# Reshaping a minibinder against a DUF1722 protein

The surface covered by the binder was built mostly from helices, with a little loop at its margins. It mixed small residues, which leave room for a partner to lie close, with tyrosines and several positively charged side chains. It belonged to a DUF1722 domain-containing protein from Enterobacterales, of which the sequence here may be just one domain.

Target sequence: MDHIMLIGVDDESYDVRLPGLHFICLSPDRLQQQADSLCGFISASTAEAEQIAAQIPWLPAVAQTAVGEHFCRRVLALSELNQLRAAGISSGALTVFHSRYKLLLLAHSQPLYREIGPFVAGFSRWRDPQAFFVEYRKRLMALLAQPASRGDHTNALMHMQGYFRGKLDATQRQALTQQILDYREGRSSLAEPVALIQQYLALSPDEYLAQQRYLQPLPPALAQLSGGRP

Starting minibinder, 77 residues: MEEYLEQLATVIRKLFHAEAEYDGNVLTALVHEEDVEEVEDIVEALSDNYGIEYRLELEYLEDGKVKVRVYALGELR

Backbone model:
């Protein structure tokens, strides 16, 4: 297995192996040494954990801690970024990776989204690809650590709505606008406008939207973890 | 100058899944209106990185697409 998502834990009882997802028990002083290989960690609040939490998704452990989708989305992103590093850092690979994440990033922080795109576009002029990768990873993880508010999700949904201009009839456009408004105002869950976008995307395909991690389910191991109860 | 336009075209194609081509000193790209501000930011960032003076023109189309033209005007000193 070439691509295993590795999550650090501070408790040996979490030493579980799922297809593509392994937990490894680490003491606090070993956490920094393993930071480049981890795609997340679950541990009590310590000075060591807080020091690396900006680099790696951190879930503070309490009794019966539920793993949420936010943590799992960040783990997936870092795992895929680490796979990119292992396969070879290139302008093309980073650009394709970034493109798949753009709408998820927009839903977490529009200001940081506006900064990170031009940064990625400038990769070819850096002398040190490894240094660029480290800085990109830092920016990506910091952005995704921002909680995605209802307003932020609404902004991302409206951005996607624009991709259908000229492709939908008036009834379809009004239905999508209404679903986004209902979500914005708290009358429905996020799943409703997302499902309608997926339906319209099936009718009027768009390669950019089709690849967006925002619109895709978590991989099975992370979906199982995100459900809270193994 | 050609490196600038080639890189810009490549970035636009990959980041936005958009048509982008250049001929001579002019890049033409077709992007969604919602992406124009990000495209403008990228054009500027690459212009700084490559030291290229440019002019950018936008043509808004009826289907929510925008034709972006970037004229590479010369190297900055």
């Amino acid at each position: 297995m070439d691509h295993i998502m590795l999550i650090g834990v501070d408790d040996e009882s979490y030493d579980v192996r799922l297809p593509g997802l392994h937990f490894i028990c680490l003491s606090p002083d070993r956490l920094q040494q393993q930071a480049d290989s981890l795609c997340g960690f679950i541990s009590a609040s310590t000075a060591e954990a807080e020091q690396i939490a900006a680099q790696i998704p951190w879930l503070p452990a309490v009794a019966q801690t539920a793993v949420g989708e936010h943590f799992c989305r960040r783990v997936l992103a870092l795992s895929e970024l680490n796979q990119l590093r292992a396969a070879g850092i290139s302008s093309g690979a980073l650009t394709v990776f970034h493109s798949r994440y753009k709408l998820l990033l927009l839903a977490h922080s529009q200001p940081l989204y506006r900064e990170i795109g031009p940064f990625v576009a400038g990769f070819s002029r850096w002398r040190d690809p490894q240094a660029f990768f480290v800085e990109y990873r830092k920016r990506l993880m910091a952005l995704l650590a921002q909680p995605a508010s209802r307003g932020d999700h609404t902004n991302a949904l409206m951005h996607m709505q624009g991709y259908f201009r000229g492709k939908l009839d008036a009834t379809q456009r009004q239905a999508l606008t209404q679903q986004i408004l209902d979500y914005r105002e708290g009358r429905s869950s996020l799943a409703e406008p997302v499902a309608l976008i997926q339906q319209y995307l099936a009718l009027s395909p768009d390669e950019y939207l089709a690849q967006q991690r925002y619109l895709q389910p978590l991989p099975p191991a992370l979906a199982q973890l995100s459900g809270g109860r193994p | 100058m050609e490196e600038y336009l080639e890189q810009l075209a490549t970035v636009i194609r990959k980041l936005f899944h958009a048509e982008a081509e250049y001929d001579g000193n002019v890049l033409t790209a077709l992007v969604h209106e919602e992406d124009v501000e990000e495209v403008e930011d990228i054009v500027e960032a690459l212009s700084d990185n490559y030291g290229i003076e440019y002019r950018l023109e936008l043509e808004y189309l009826e289907d929510g697409k925008v034709k972006v033209r970037v004229y590479a005007l010369g190297e900055l000193r």

Every structure and every change in binding described here came from computation, and none was measured.

The binder's first helix and the following loop ran past the target's Thr95, Ser99 and Tyr208. Its second helix presented acidic residues to the target's Lys102, Arg114 and Arg165, then continued over Pro118 and Ala121 to Arg125. Each mutant carried two replacements in the binder and was compared with the current lead, initially the starting design.

## Glu38Trp and Asp41Ile

This mutant was predicted to bind far more weakly. Glu38 had formed a salt bridge with the target's Lys102 while hydrogen bonding to and resting against Tyr113, and Asp41 had paired with the target's Arg114. No reliable bound arrangement emerged for the mutant. Putting hydrophobic groups in place of both carboxylates probably left those positive charges without partners.

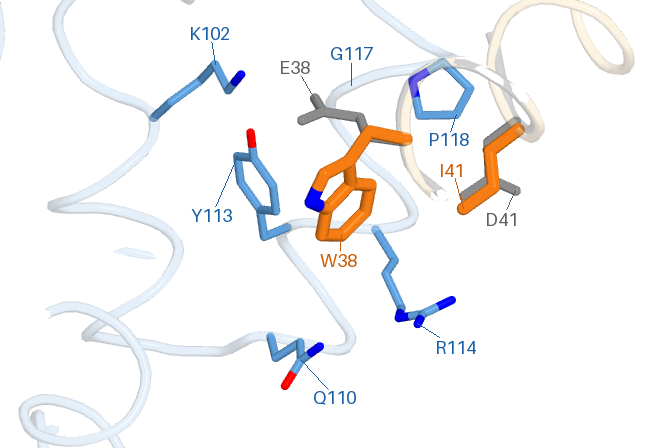
Glu38Trp and Asp41Ile beside the target's Lys102, Tyr113 and Arg114, with old side chains in gray, new ones in orange and target residues in blue. The close-ups each come from a single predicted structure, whose polar contacts are dashed; the text counts only contacts that most of the models share.

## Ile42Pro and Leu46Ile

The mutant underperformed badly in silico. Ile42 had lain against the target's Pro118 and Ala121, and Leu46 against Ala121, but the new sequence could not be placed with confidence. Proline lacks the amide hydrogen that a helix needs, so distortion of the second helix was the likelier cause, though the milder Leu46Ile could not be cleared.

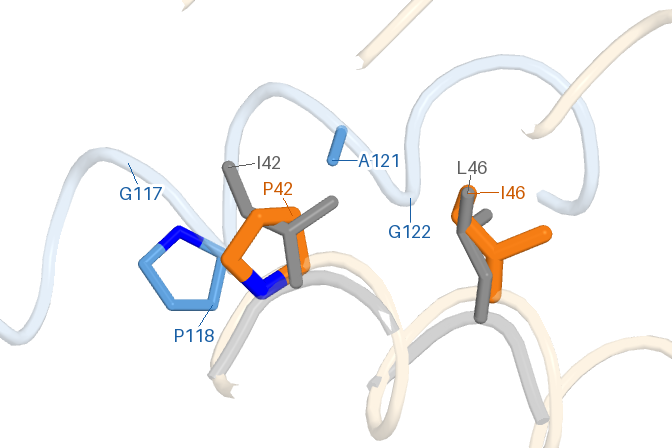
Ile42Pro and Leu46Ile, overlaid on the earlier design's pose, near the target's Pro118 and Ala121.

## Val11Ile and Lys14Arg

Conservative as they were, these replacements gave much weaker predicted binding. Ile11 touched the target's Ala121 as valine had. Arg14 kept the contact with the target's Thr95 and the backbone hydrogen bond to Ser99, but lost lysine's contact with Gly92, while the binder's Leu15 gained a backbone bond to Lys102. Such small shifts did not explain so large a drop.

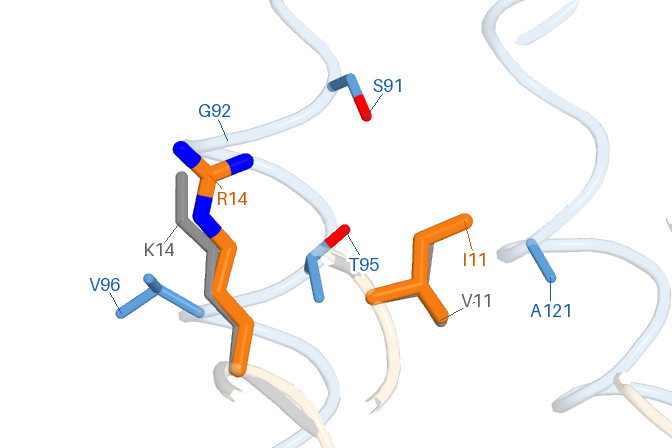
Val11Ile and Lys14Arg with the target's Gly92, Thr95 and Ala121.

## Phe16Gln and Tyr50Val

Here the mutant fell far short of the current lead in silico. Phe16, in the first helix, had only grazed the target's Lys102 and Tyr208, whereas Tyr50, in the second, had leaned on Arg125. The modelled complex was too uncertain to give new contacts. Losing the rings may have cost packing at the interface or within the binder itself.

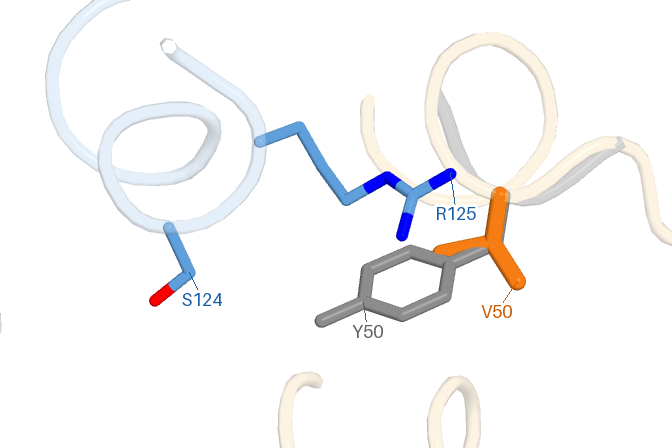
Tyr50Val, overlaid on the earlier design's pose, beside the target's Ser124 and Arg125.

## Leu15Asp and Tyr50Asp

Predicted binding was again far weaker. Leu15 had nestled against the target's Thr95, His98 and Ser99, with its backbone bonded to Ser99, and Tyr50 had covered Arg125. The mutant found no convincing position. Burying a carboxylate in leucine's place would plausibly be costly, whereas an aspartate near arginine seemed easier to accommodate.

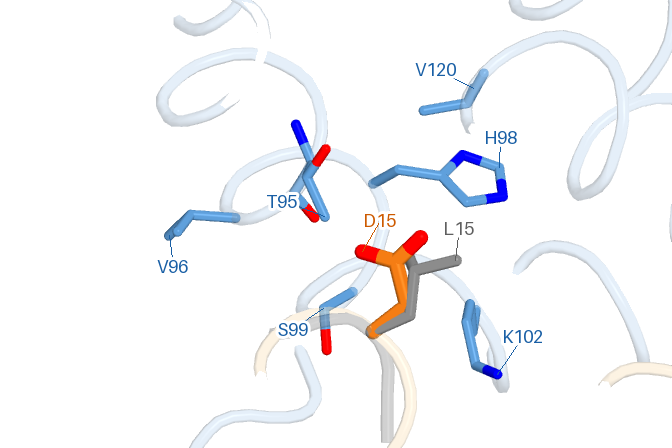
Leu15Asp, overlaid on the earlier design's pose, among the target's Thr95, His98 and Ser99.

## Glu34Gln and Tyr50Phe

This mutant was predicted to bind about as tightly as the current lead and was not kept. Gln34 gave up glutamate's salt bridge to the target's Arg165, but stayed against His159 and Gly162, reached Tyr163 and hydrogen bonded to the His159 backbone. These gains may have offset the lost charge pair. Phe50 lay on the target's Arg125 as tyrosine had, suggesting that the hydroxyl mattered little.

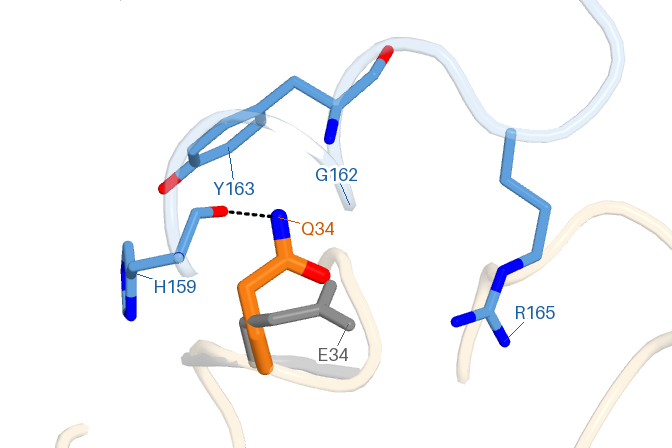
Glu34Gln with the target's His159, Gly162, Tyr163 and Arg165.

## Asp35Glu and Asp41Glu

The mutant underperformed in silico. Asp35 had hydrogen bonded to both His159 and Tyr163 of the target. Glu35 bonded to and pressed against Tyr163 but let go of His159, while Glu41 preserved the salt bridge to the target's Arg114. With the charges unchanged, the added length and flexibility at one or both positions may have been the problem.

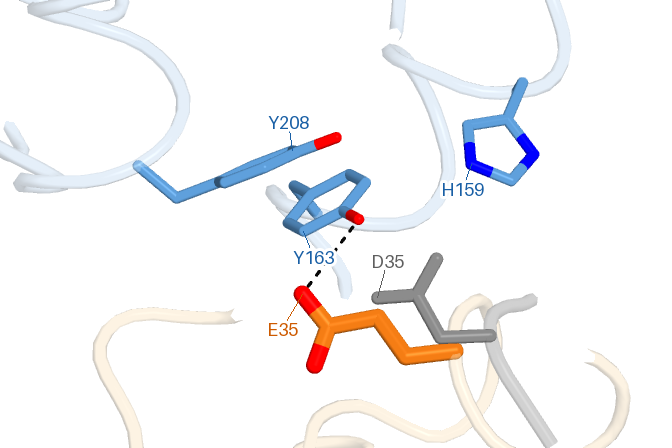
Asp35Glu beside the target's His159 and Tyr163.

## Glu33Ile and Tyr50Asp

The pair left predicted binding essentially unchanged, and the current lead stayed. Ile33 lost the salt bridge to the target's Arg165 and found no lasting substitute, while Asp50 exchanged ring packing for a salt bridge with Arg125. Other contacts shifted too: the binder's Gln7 gained a hydrogen bond to Arg125, for example, and its Asp35 lost the one to His159. That Tyr50Asp was tolerated here pointed to Leu15Asp as the cause of the earlier collapse.

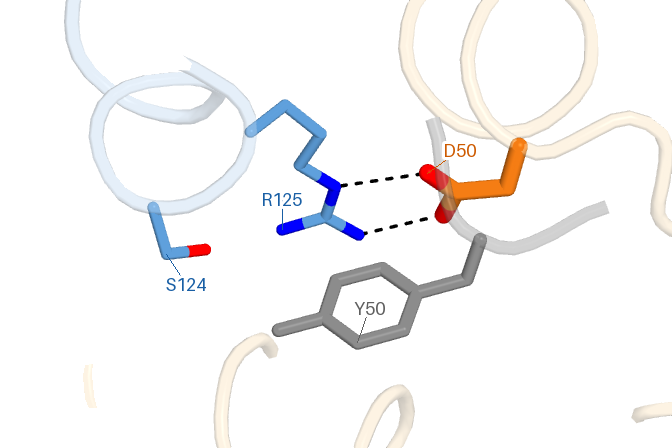
Tyr50Asp next to the target's Ser124 and Arg125.

## Glu34Met and Asp35Thr

In silico this mutant performed on a par with the current lead, which it did not displace. Met34 lay across the target's His159, Gly162 and Tyr163 without the salt bridge to Arg165. Thr35 lost aspartate's hydrogen bonds and merely brushed Tyr163. Added packing may have compensated, and the bond from position 35 to the target's His159 was evidently not indispensable.

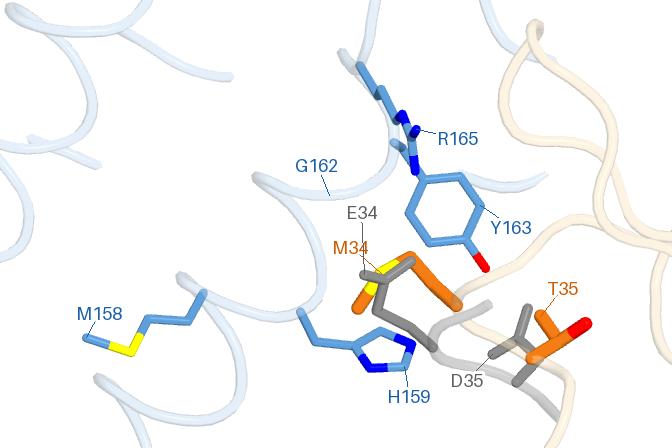
Glu34Met and Asp35Thr with the target's His159, Gly162, Tyr163 and Arg165.

## Gln7His and Phe16Tyr

The mutant was predicted to bind more tightly and became the current lead. Gln7 had hydrogen bonded to the target's Ser124, whereas His7 bonded to the backbone of Ala121. Tyr16 settled against the target's Lys102, which phenylalanine had scarcely reached. A backbone partner offers a fixed anchor, and a tyrosine ring suits lysine's long side chain, so either replacement could have contributed.

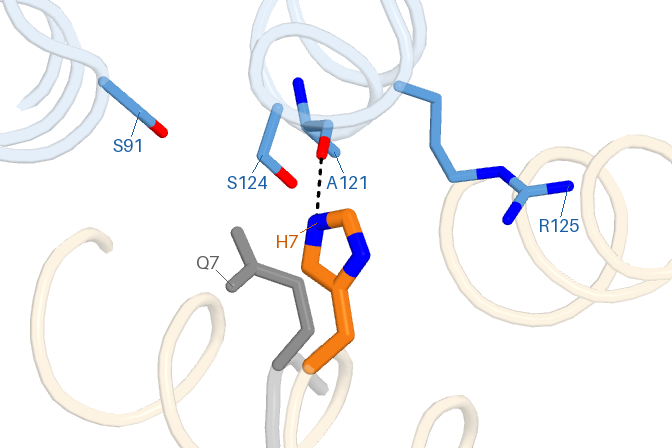
Gln7His near the target's Ala121, Ser124 and Arg125.

## Glu38Pro and Leu46Gln

This mutant underperformed the new lead by a wide margin in silico. Glu38 had engaged the target's Lys102 and Tyr113, while Leu46 by now only skimmed Ala121 and Gly122. No trustworthy complex was obtained. Proline probably both disturbed the helix and removed a useful charge, although a polar residue at 46 might also have unsettled the fold.

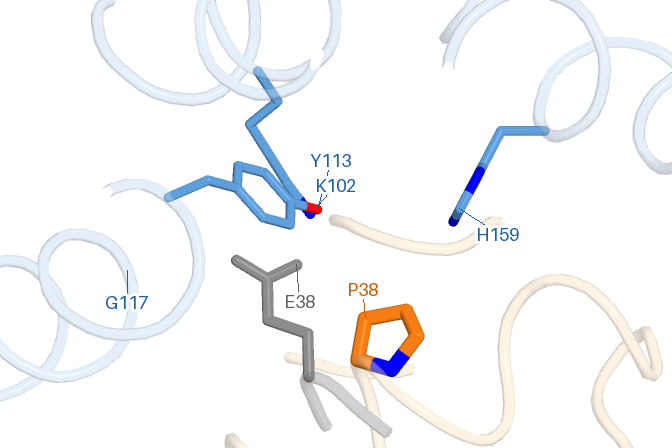
Glu38Pro beside the target's Lys102 and Tyr113.

## Leu15Trp and Asp35Leu

The prediction was for far weaker binding. Leu15 had fitted against the target's Thr95, His98 and Ser99, and Asp35 had bonded to His159 and Tyr163, but the mutant's placement was uncertain. Since a mutant with threonine at 35 had held its own without those bonds, crowding by tryptophan seemed the stronger explanation, though leucine at 35 may have added to it.

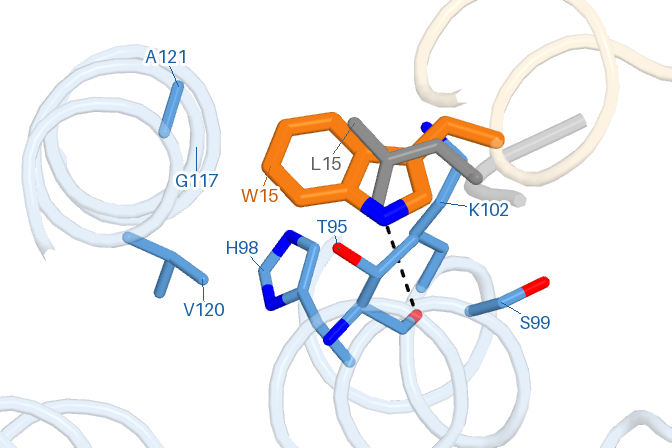
Leu15Trp among the target's Thr95, His98, Ser99 and Lys102.

## Leu15Lys and Glu34Lys

These two lysines were predicted to weaken binding severely, and the mutant had no dependable docking position. One replaced the leucine lying on the target's Thr95, His98 and Ser99, close to Lys102. The other reversed the charge that had paired with the target's Arg165. Repulsion was plausible at both sites, as was the loss of nonpolar packing at 15.

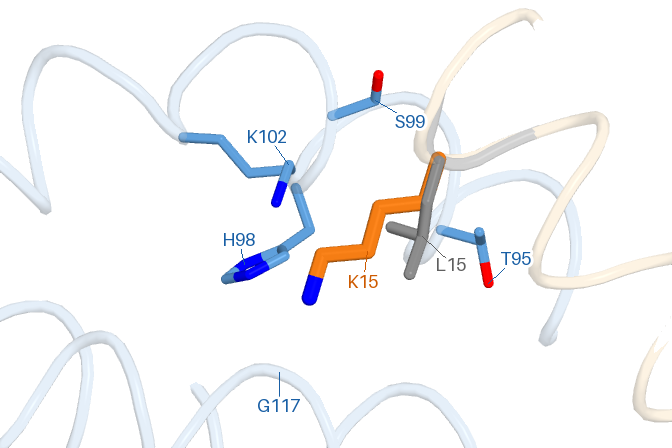
Leu15Lys, overlaid on the earlier design's pose, near the target's Thr95, His98, Ser99 and Lys102.

## His17Tyr and Glu34Gln

The mutant outperformed the current lead in silico, and both replacements were carried forward. In the loop after the first helix, Tyr17 kept histidine's packing against the target's Glu207, Tyr208 and Gln211, though not its hydrogen bonds to Glu207 and Gln211. Gln34 again traded the Arg165 salt bridge for contact with Tyr163 and a bond to the His159 backbone. Its earlier appearance in a neutral pair hinted that the larger ring at 17 helped, but neither replacement was tested alone.

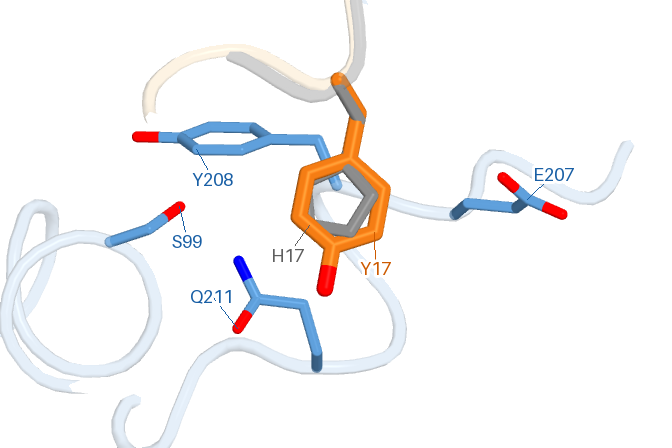
His17Tyr against the target's Glu207, Tyr208 and Gln211.

## Ile42Val and Leu46Met

This mutant was predicted to bind more weakly. Val42 kept isoleucine's contact with the target's Ala121 but no longer reached Pro118, while Met46 touched Ala121 more fully than leucine had. The binder's His7 also lost its bond to Ala121, and Leu15 its packing on Ser99. The altered fit may have shifted both helices slightly.

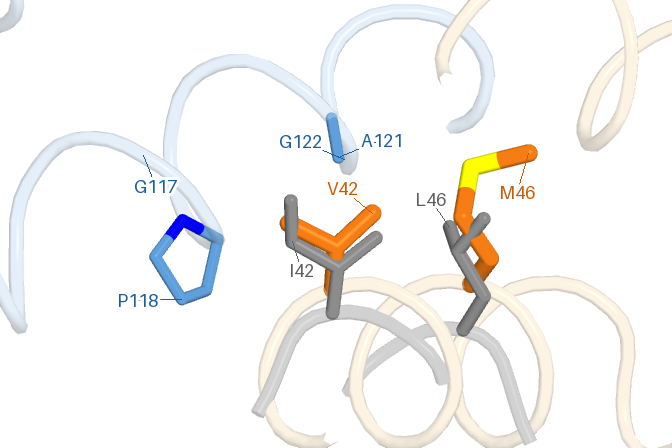
Ile42Val and Leu46Met over the target's Pro118 and Ala121.

## The resulting design

The best design carried Gln7His, Phe16Tyr, His17Tyr and Glu34Gln. It was predicted to bind far more tightly than the starting design, with a confidently modelled interface.

Final sequence: MEEYLEHLATVIRKLYYAEAEYDGNVLTALVHEQDVEEVEDIVEALSDNYGIEYRLELEYLEDGKVKVRVYALGELR

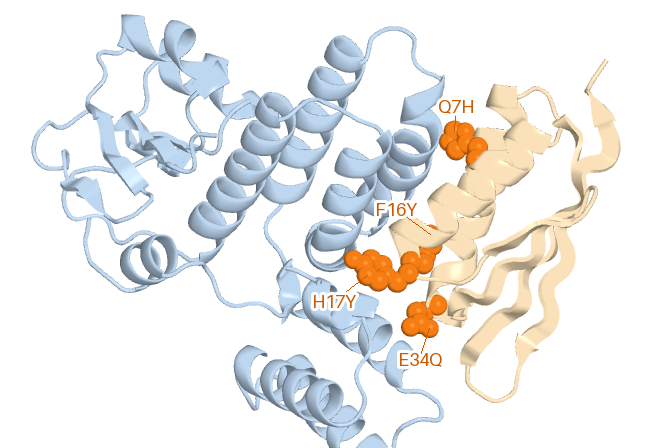
The whole final complex, with the target in pale blue, the binder in pale orange and the side chains that differ from the start as orange spheres.

## What the predictions favored

Because replacements came in pairs, these preferences remained inferences. Around the binder's first helix, the predictions favored leucine at 15 against the target's Thr95 and Ser99, and the original Val11 and Lys14. They also favored histidine at 7 bonding to the target's Ala121 backbone, tyrosine at 16 on Lys102, and tyrosine at 17 on Glu207, Tyr208 and Gln211.

In the second helix, they favored glutamate at 38 for the target's Lys102 and Tyr113, aspartate at 41 for Arg114, and isoleucine at 42 across Pro118 and Ala121. The ends were more forgiving. Position 34 accepted glutamate, glutamine or methionine against the target's His159 and Gly162, position 35 aspartate or threonine, and position 50 an aromatic ring or aspartate facing Arg125.

The changes to avoid were charge or extra bulk at 15, proline within the second helix, loss of the central acids at 38 and 41, and added positive charge facing the target's lysine and arginines.